# Shaping a nanobody against a VRR-NUC domain protein

The target is a VRR-NUC domain-containing protein from Ruminococcus bromii, and the binder is a nanobody of 114 residues.

Target sequence: MNKLKTMKSSESVEQQKLFAWAEIARMIPEYKGIELMYHIPNEGKRSNYTGGKMKKEGMKNGVSDVCLPLARGIYHGFYIEMKYGKNKLTDEQLLFLKGVKKQGYATAVCYTAEEAIRKLKLYFQLKEYQEATNGN

Starting nanobody: DVQLQESGGGLVQAGGSLRLSCAASGSISELDFLGWWRQAPGKEREFVARIARGGSTYLADSVKGRFTISIDSAENTLALQMNRLKPEDTAVYYCFALNYGVYWGQGTQVTVSS

This is the structural model for those sequences.
Amino acid sequence: MNKLKTMKSSESVEQQKLFAWAEIARMIPEYKGIELMYHIPNEGKRSNYTGGKMKKEGMKNGVSDVCLPLARGIYHGFYIEMKYGKNKLTDEQLLFLKGVKKQGYATAVCYTAEEAIRKLKLYFQLKEYQEATNGN
Amino acid sequence: DVQLQESGGGLVQAGGSLRLSCAASGSISELDFLGWWRQAPGKEREFVARIARGGSTYLADSVKGRFTISIDSAENTLALQMNRLKPEDTAVYYCFALNYGVYWGQGTQVTVSS
Repeated sequence: MNKLKTMKSSESVEQQKLFAWAEIARMIPEYKGIELMYHIPNEGKRSNYTGGKMKKEGMKNGVSDVCLPLARGIYHGFYIEMKYGKNKLTDEQLLFLKGVKKQGYATAVCYTAEEAIRKLKLYFQLKEYQEATNGN
Repeated sequence: DVQLQESGGGLVQAGGSLRLSCAASGSISELDFLGWWRQAPGKEREFVARIARGGSTYLADSVKGRFTISIDSAENTLALQMNRLKPEDTAVYYCFALNYGVYWGQGTQVTVSS
């Protein structure tokens, strides 16, 4: 817990803060389901060999860093792209977010753990998931 | 950032009472939850009690009827009144707060002797 307060901030540190929060939130009834949230290992330090093998195994550039596969309201789940500082979305990241949004997922781009947690708090305030009726 | 500082721990005989306090540096009215967890030696952390914005309380079954959680908004403090203490209540007690992050106190030792 206290180690994260003394670390220089970065995208990784903010993501670690987010998951530290989630570990406590999972034990608060209002956040039931947060335990499903996970990090999607979509990028790492690359070499030509390592990057090539990961791509053959199905790693996809641009996939968001965090997924909550818990449906709420009209959304099937929630993808969160973590950024830090002035880093911008890559074209691949933007394409992925637009794609999953069209498939009924909530999406967010967050530059701090606090921002991500604010979005998650709002997500958990949505009603229980209700599938849209086809006969409208 | 919210900073939390516990006080009131100590040694007490079984059947006795203790009151733990947790002072907060920021306004506690902006927090979603305030509460207490405890950790006995060699065991995982155990939820004890929490109080939500709006005043609703929830206590673990193991302490229900014996412990009371409350907030003093004027003093900006959280309290845990512990009555009819048992040796099984021996643990380090941590104050926590949850809103846009998780905040912990450093913990206070409660020891209940038989």

Numbering runs sequentially along each chain, not by an antibody scheme. The target's site has a hydrophobic helical face (Trp21, Ile24, Ala25, Met27) that leads into a loop (Ile28, Pro29, Glu30, Tyr31). Another helix contributes Glu114, Ile117 and Lys121.

All structures here are computed, so every effect on binding is a prediction rather than a measurement. Each step modifies the working design, meaning the best sequence so far.

## 1. D32Y/F96Y

In CDR1, binder Asp32 forms a salt bridge with target Lys121. In CDR3, Phe96 rests against target Ile28. Compared with the starting design, D32Y/F96Y is predicted to bind more weakly.

The variant has no reliable placement on the target, so its contacts are unknown. Losing the charge pair is a plausible cost, though the added hydroxyl at position 96 could also matter.

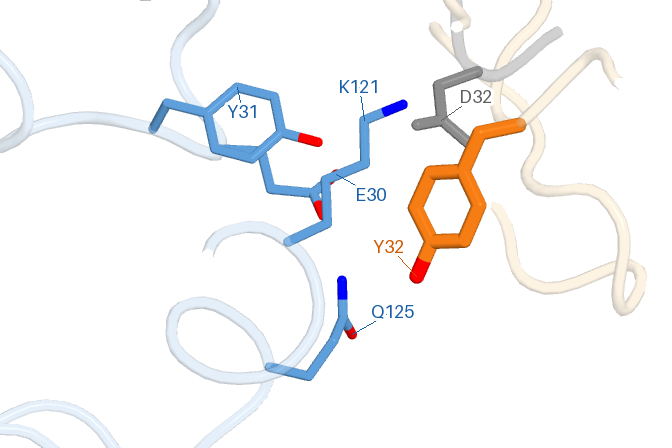
D32Y near target Glu30, Tyr31 and Lys121, with the old side chain gray, the new one orange and target residues blue. Only one of the repeated predictions is pictured each time, with dashes for its possible hydrogen bonds; the description keeps to bonds found in a majority of the models.

## 2. D32R

This substitution reverses the binder's charge opposite target Lys121. With D32R, modelled binding goes down relative to the working design.

The arginine's position is uncertain, but replacing an attractive pair with two positive groups would be expected to hurt.

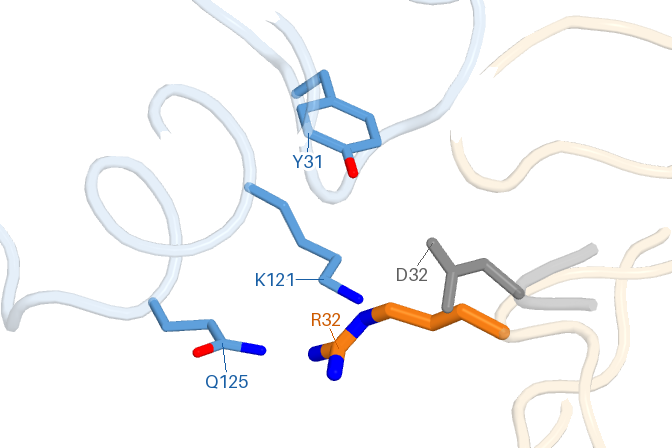
D32R beside target Tyr31, Lys121 and Gln125.

## 3. D32L

Leucine roughly keeps the shape of binder Asp32, the partner of target Lys121, without its charge. The computed verdict on D32L is destabilizing for binding.

No dependable contacts emerge. Since a neutral replacement also loses, the aspartate's negative charge probably contributes in its own right.

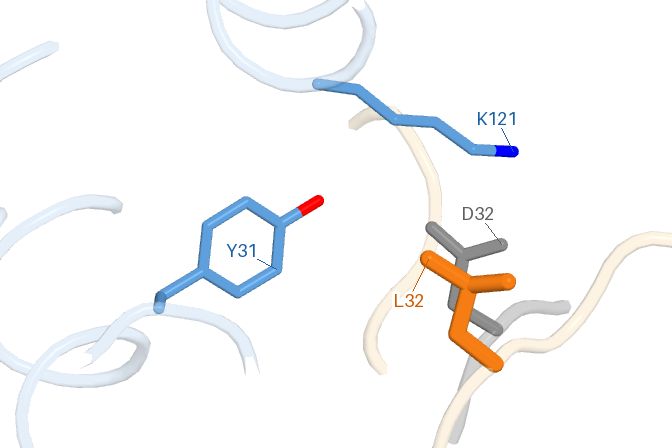
D32L with target Tyr31 and Lys121.

## 4. V102P

Binder Val102, in CDR3, leans on target Ile24. Against the working design, V102P is predicted to be weaker.

The complex is too uncertain to show why. Proline restricts the backbone and removes its amide hydrogen, which may disturb the loop.

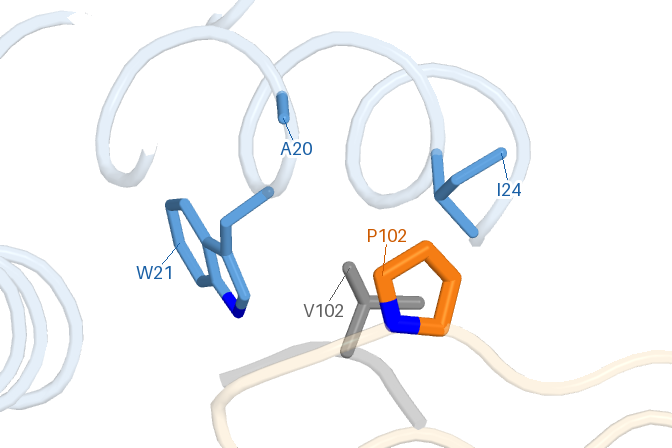
V102P near target Ala20, Trp21 and Ile24.

## 5. F96E/Y100G/G101D

Binder Phe96 contacts target Ile28, Tyr100 lies across target Glu114, Ile117 and Arg118, and Gly101 grazes target Trp21 and Ile117. With F96E/Y100G/G101D, predicted binding falls.

No clear binding arrangement is found. Removing two aromatic rings and placing acids near hydrophobic residues could both be costly, and their effects cannot be separated.

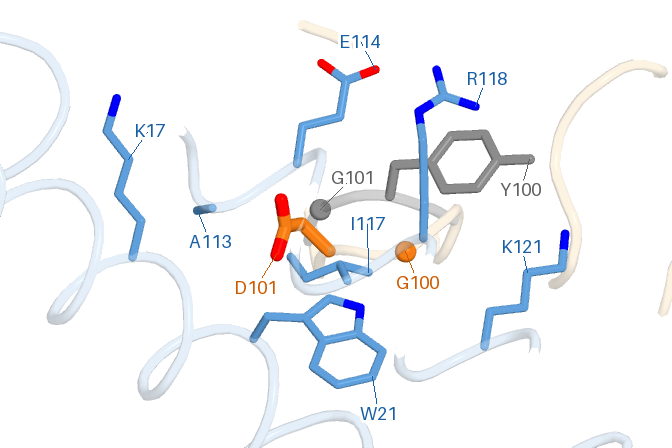
Y100G/G101D overlaid on the earlier design's pose, near target Trp21, Glu114, Ile117 and Arg118.

## 6. F33W/Y100R/G101P

Binder Phe33, in CDR1, meets target Ile28, Glu30 and Tyr31, while binder Tyr100 and Gly101 lie by target Ile117. Together, F33W/Y100R/G101P is modelled as destabilizing for binding.

The new side chains cannot be placed with confidence. A larger ring, a positive charge near target Arg118 and a stiffer CDR3 are all possible causes. The starting sequence remains the working design.

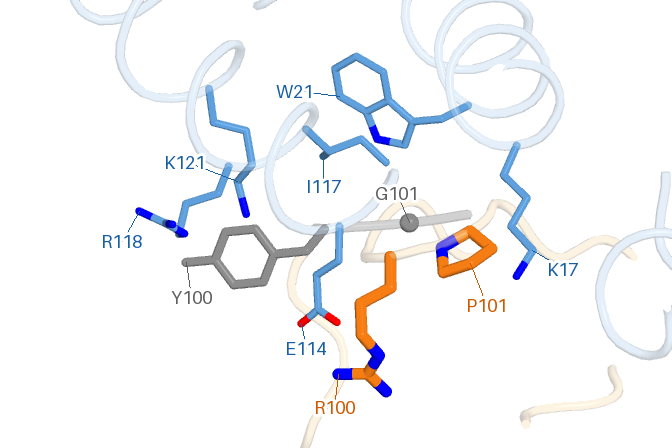
Y100R/G101P with target Trp21, Glu114, Ile117 and Arg118.

## 7. N99R/G101A

Binder Asn99 makes a backbone hydrogen bond to target Trp21, and Gly101 only brushes target Trp21 and Ile117. Compared with the working design, N99R/G101A is predicted to be stronger, and both substitutions carry forward.

Arg99 keeps the backbone bond, Ala101 lightly touches Trp21, and binder Tyr100 gains contact with target Lys121. Alanine may steady the loop by limiting its flexibility, but neither substitution is tested alone. Arg99 also sits near the like charge of Lys121, so the contacts explain the gain only partly.

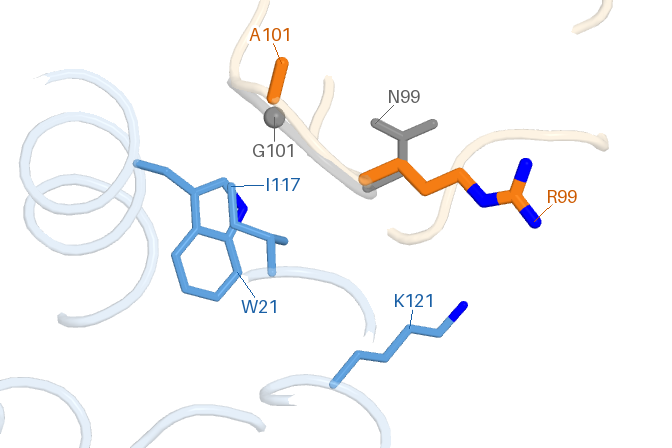
N99R/G101A beside target Trp21, Ile117 and Lys121.

## 8. Y58H/L98F/Y103P

Binder Tyr58, in CDR2, rests on target Pro29. In CDR3, Leu98 nestles among target Trp21, Ile24, Ala25, Ile28 and Tyr31, and Tyr103 just reaches target Lys5. With Y58H/L98F/Y103P, computed binding goes down.

There is no trustworthy pose to inspect. Phenylalanine may crowd the space that leucine fills, although the smaller ring at 58 or the proline could equally be responsible.

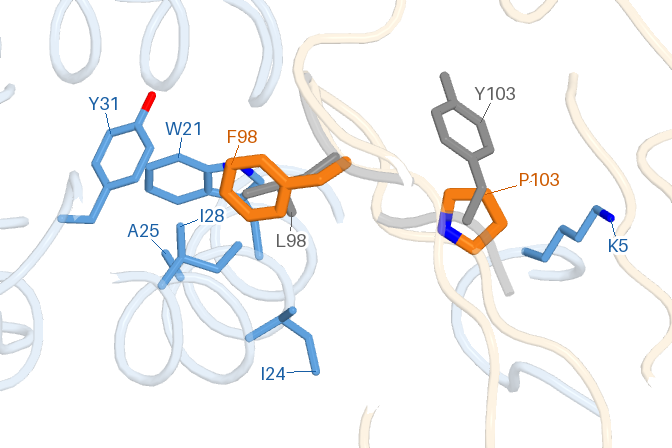
L98F/Y103P with target Lys5, Trp21, Ile24 and Tyr31.

## 9. D32K/R50P/R53Q

Binder Asp32 and Arg50 form salt bridges with target Lys121 and Glu30 respectively, while binder Arg53 lies near the like charge of Lys121. The predicted verdict on D32K/R50P/R53Q is strongly destabilizing for binding.

The interface is unresolved. The substitutions remove both charge pairs and put proline into CDR2, which probably outweighs any relief from neutralizing position 53.

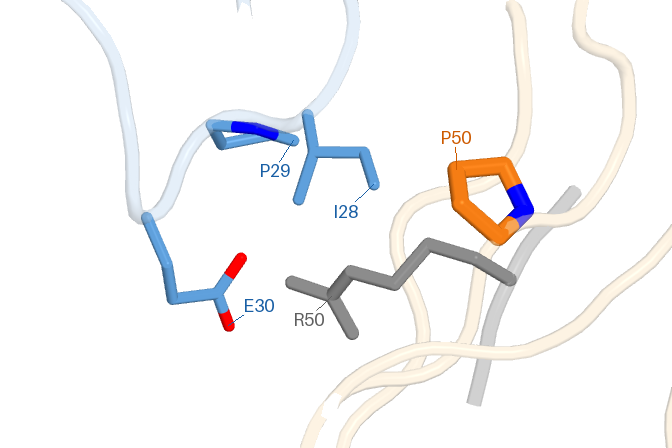
R50P overlaid on the earlier design's pose, beside target Ile28, Pro29 and Glu30.

## 10. F33I/S56N/L98I

Binder Phe33 lies against the target's loop, Ser56 in CDR2 skims target Glu30, and Leu98 covers the hydrophobic patch around target Ile24. Against the working design, F33I/S56N/L98I is expected to be weaker.

No settled pose results. Both isoleucines remain hydrophobic, which hints that shape matters here too, though Asn56 may share the blame.

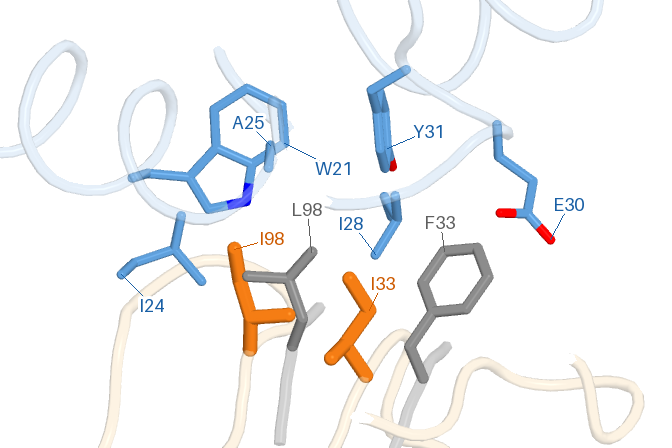
F33I/L98I among target Trp21, Ile24, Ile28 and Tyr31.

## 11. V102A

This substitution trims binder Val102, which contacts target Ile24, to a methyl side chain. With V102A, predicted binding goes up, and alanine joins the working design.

Ala102 touches both Ile24 and Trp21 of the target. The smaller side chain probably lets CDR3 settle closer to the helix, without the backbone constraints of the proline in step 4.

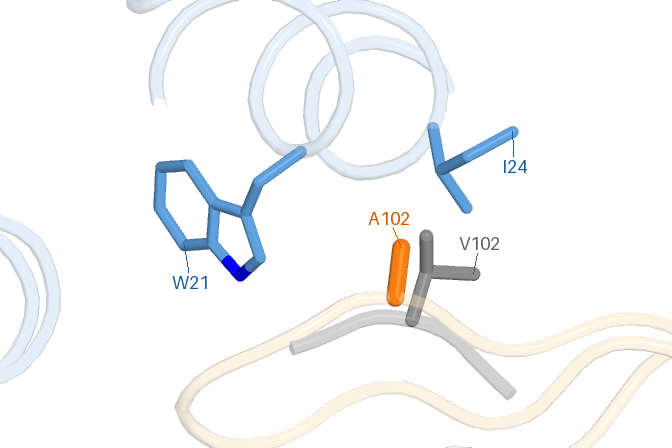
V102A with target Trp21 and Ile24.

## 12. F33D/R50F/Y100Q

Binder Phe33 and Arg50 both touch target Ile28, and Arg50 pairs with target Glu30. Binder Tyr100 lies along the helix around target Ile117 and now hydrogen-bonds to Lys121. F33D/R50F/Y100Q is computed to be strongly destabilizing for binding.

Its contacts cannot be read reliably. A likely problem is that an acid arrives near Glu30 just as that residue loses its positive partner. Losing aromatic packing at 33 and 100 may add to the cost.

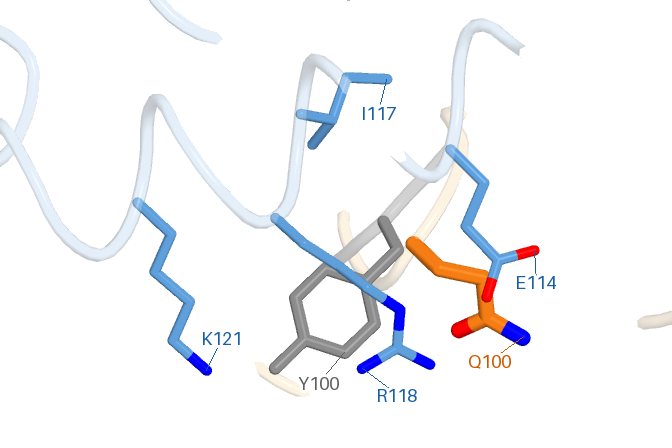
Y100Q overlaid on the earlier design's pose, with target Glu114, Ile117, Arg118 and Lys121.

## 13. L31I/A102V

Binder Leu31, in CDR1, has no consistent target contact, while Ala102 meets target Trp21 and Ile24. Compared with the working design, L31I/A102V is predicted to be weaker.

Ile31 likewise finds no steady partner, and Val102 retains only Ile24. Binder Leu98 loses contact with target Ala25, and binder Tyr100 loses its hydrogen bond to target Lys121. Together with step 11, this suggests that valine holds CDR3 away from the surface, though an effect of L31I is not excluded.

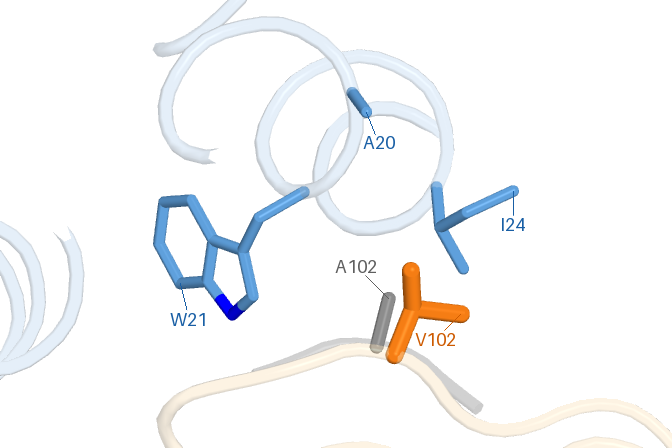
A102V near target Ala20, Trp21 and Ile24.

## 14. F33W/Y58R

Both binder positions face the target's loop, with Phe33 on Ile28, Glu30 and Tyr31, and Tyr58 on Pro29. With F33W/Y58R, modelled binding drops sharply.

No convincing pose emerges. Tryptophan may lack room beside binder Leu98, which also contacts target Tyr31, and losing the ring on Pro29 may hurt as well.

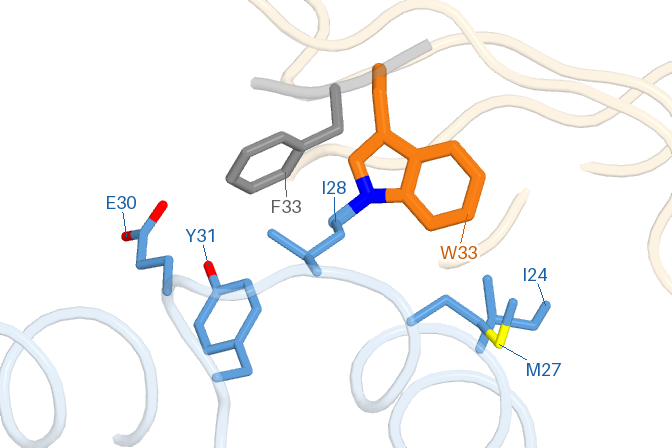
F33W with target Ile24, Ile28, Glu30 and Tyr31.

## 15. F33W/R53E

Binder Phe33 sits against the target's loop as before, while Arg53 now has no stable target contact. The predicted verdict on F33W/R53E is strongly destabilizing for binding.

Again the geometry is uncertain. Tryptophan is the feature shared with step 14, which points toward a poor fit for the larger ring in these surroundings.

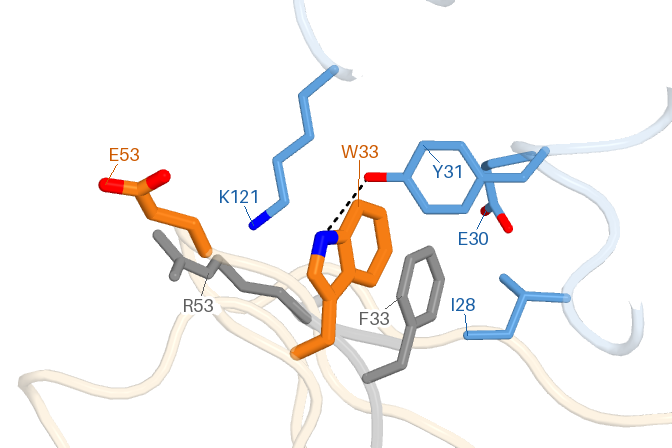
F33W/R53E near target Ile28, Glu30, Tyr31 and Lys121.

## 16. D32T/F33Y/A102Y

Binder Asp32 pairs with target Lys121, Phe33 meets the target's loop, and Ala102 fits against target Trp21 and Ile24. Against the working design, D32T/F33Y/A102Y is predicted to be much weaker.

Without a reliable complex, the cause is open. The variant gives up a salt bridge and adds bulk at two packed positions, including one where trimming helps.

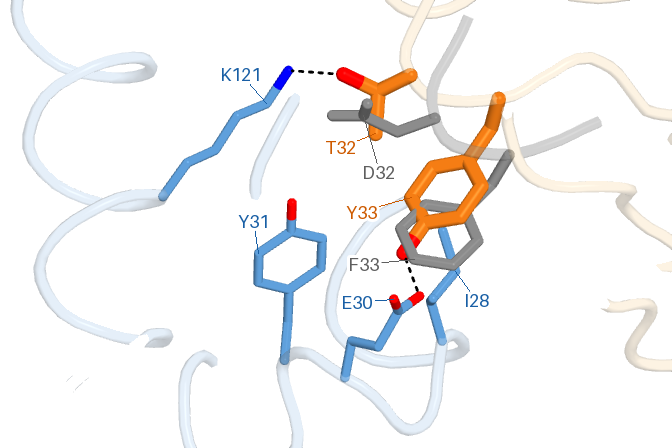
D32T/F33Y with target Ile28, Glu30, Tyr31 and Lys121.

## 17. F33W/Y58R/L98G

Binder Phe33 and Tyr58 contact the target's loop, while Leu98 covers target Trp21, Ile24, Ala25 and Tyr31. With F33W/Y58R/L98G, predicted binding goes up, and all three substitutions are kept.

The nanobody shifts on the target. Trp33 now contacts target Trp21, Ile24, Ala25, Ile28 and Tyr31, taking over the leucine's patch. Gly98 only grazes target Ile24, and Arg58 brushes target Pro29 and Glu30.

Elsewhere, binder Asp32 gains a hydrogen bond to target Trp21. Binder Phe47 moves from target Met27 to Pro29, binder Phe96 gains Met27, and both Phe96 and binder Trp37 leave Ile24.

This variant differs from that of step 14 only by L98G, so that substitution turns a large predicted loss into a gain. Glycine probably vacates the space that tryptophan needs. Whether L98G would help alone, or Arg58 contributes anything, is untested.

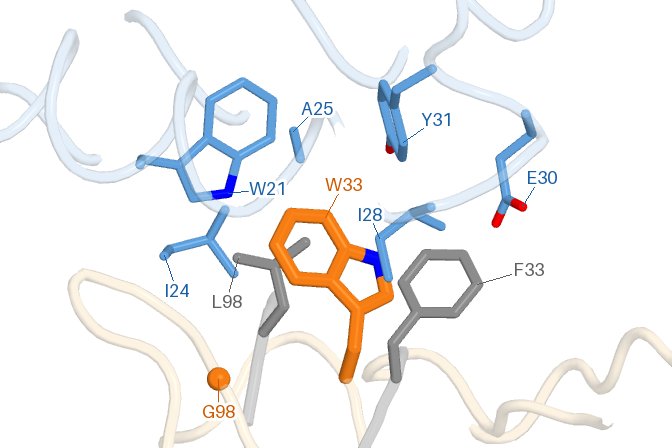
F33W/L98G among target Trp21, Ile24, Ala25, Ile28 and Tyr31.

## The resulting design

The best design comes from step 17 and carries F33W/Y58R/L98G/N99R/G101A/V102A. It is predicted to bind far better than the start, and its interface is modelled with confidence.

Final sequence: DVQLQESGGGLVQAGGSLRLSCAASGSISELDWLGWWRQAPGKEREFVARIARGGSTRLADSVKGRFTISIDSAENTLALQMNRLKPEDTAVYYCFAGRYAAYWGQGTQVTVSS

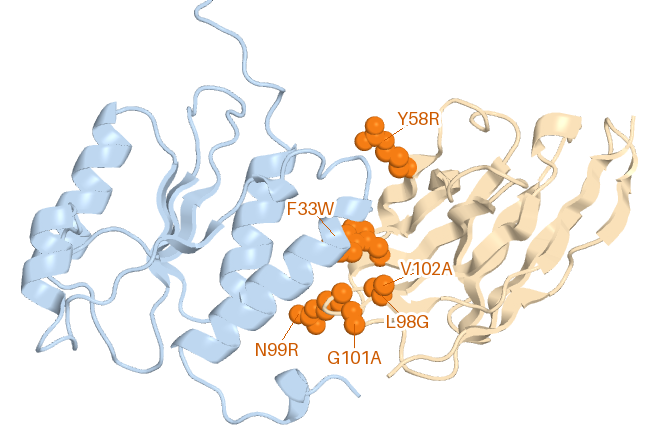
The whole final complex, with the target pale blue, the binder pale orange and side chains that differ from the start as orange spheres.

## What this target wants from a binder

The predictions favor one large hydrophobic side chain on the patch formed by target Trp21, Ile24, Ala25 and Tyr31. Binder Trp33 serves best when paired with glycine at 98, and every variant that combines it with Leu98 fares worse. Around this center, binder Trp37, Phe96 and Trp104 gather on target Met27, Phe47 covers target Pro29, and Tyr100 lies against target Lys17, Trp21 and Ile117. The framework aromatics at 37, 47 and 104 are never varied, so their value is inferred from contacts alone.

The models also favor complementary charges around the patch: binder Asp32 with target Lys121, binder Arg50 with target Glu30 and, in the final pose, binder Arg99 with target Glu114. The evidence is most direct for Asp32, which is tested by single substitutions.

At binder position 102, the predictions prefer alanine to valine or proline. They argue against removing the salt bridges and, less directly, against stripping the rings from 33 and 100 or putting proline into CDR2 or CDR3. Extra bulk at the center is favored only when a neighboring side chain makes room for it.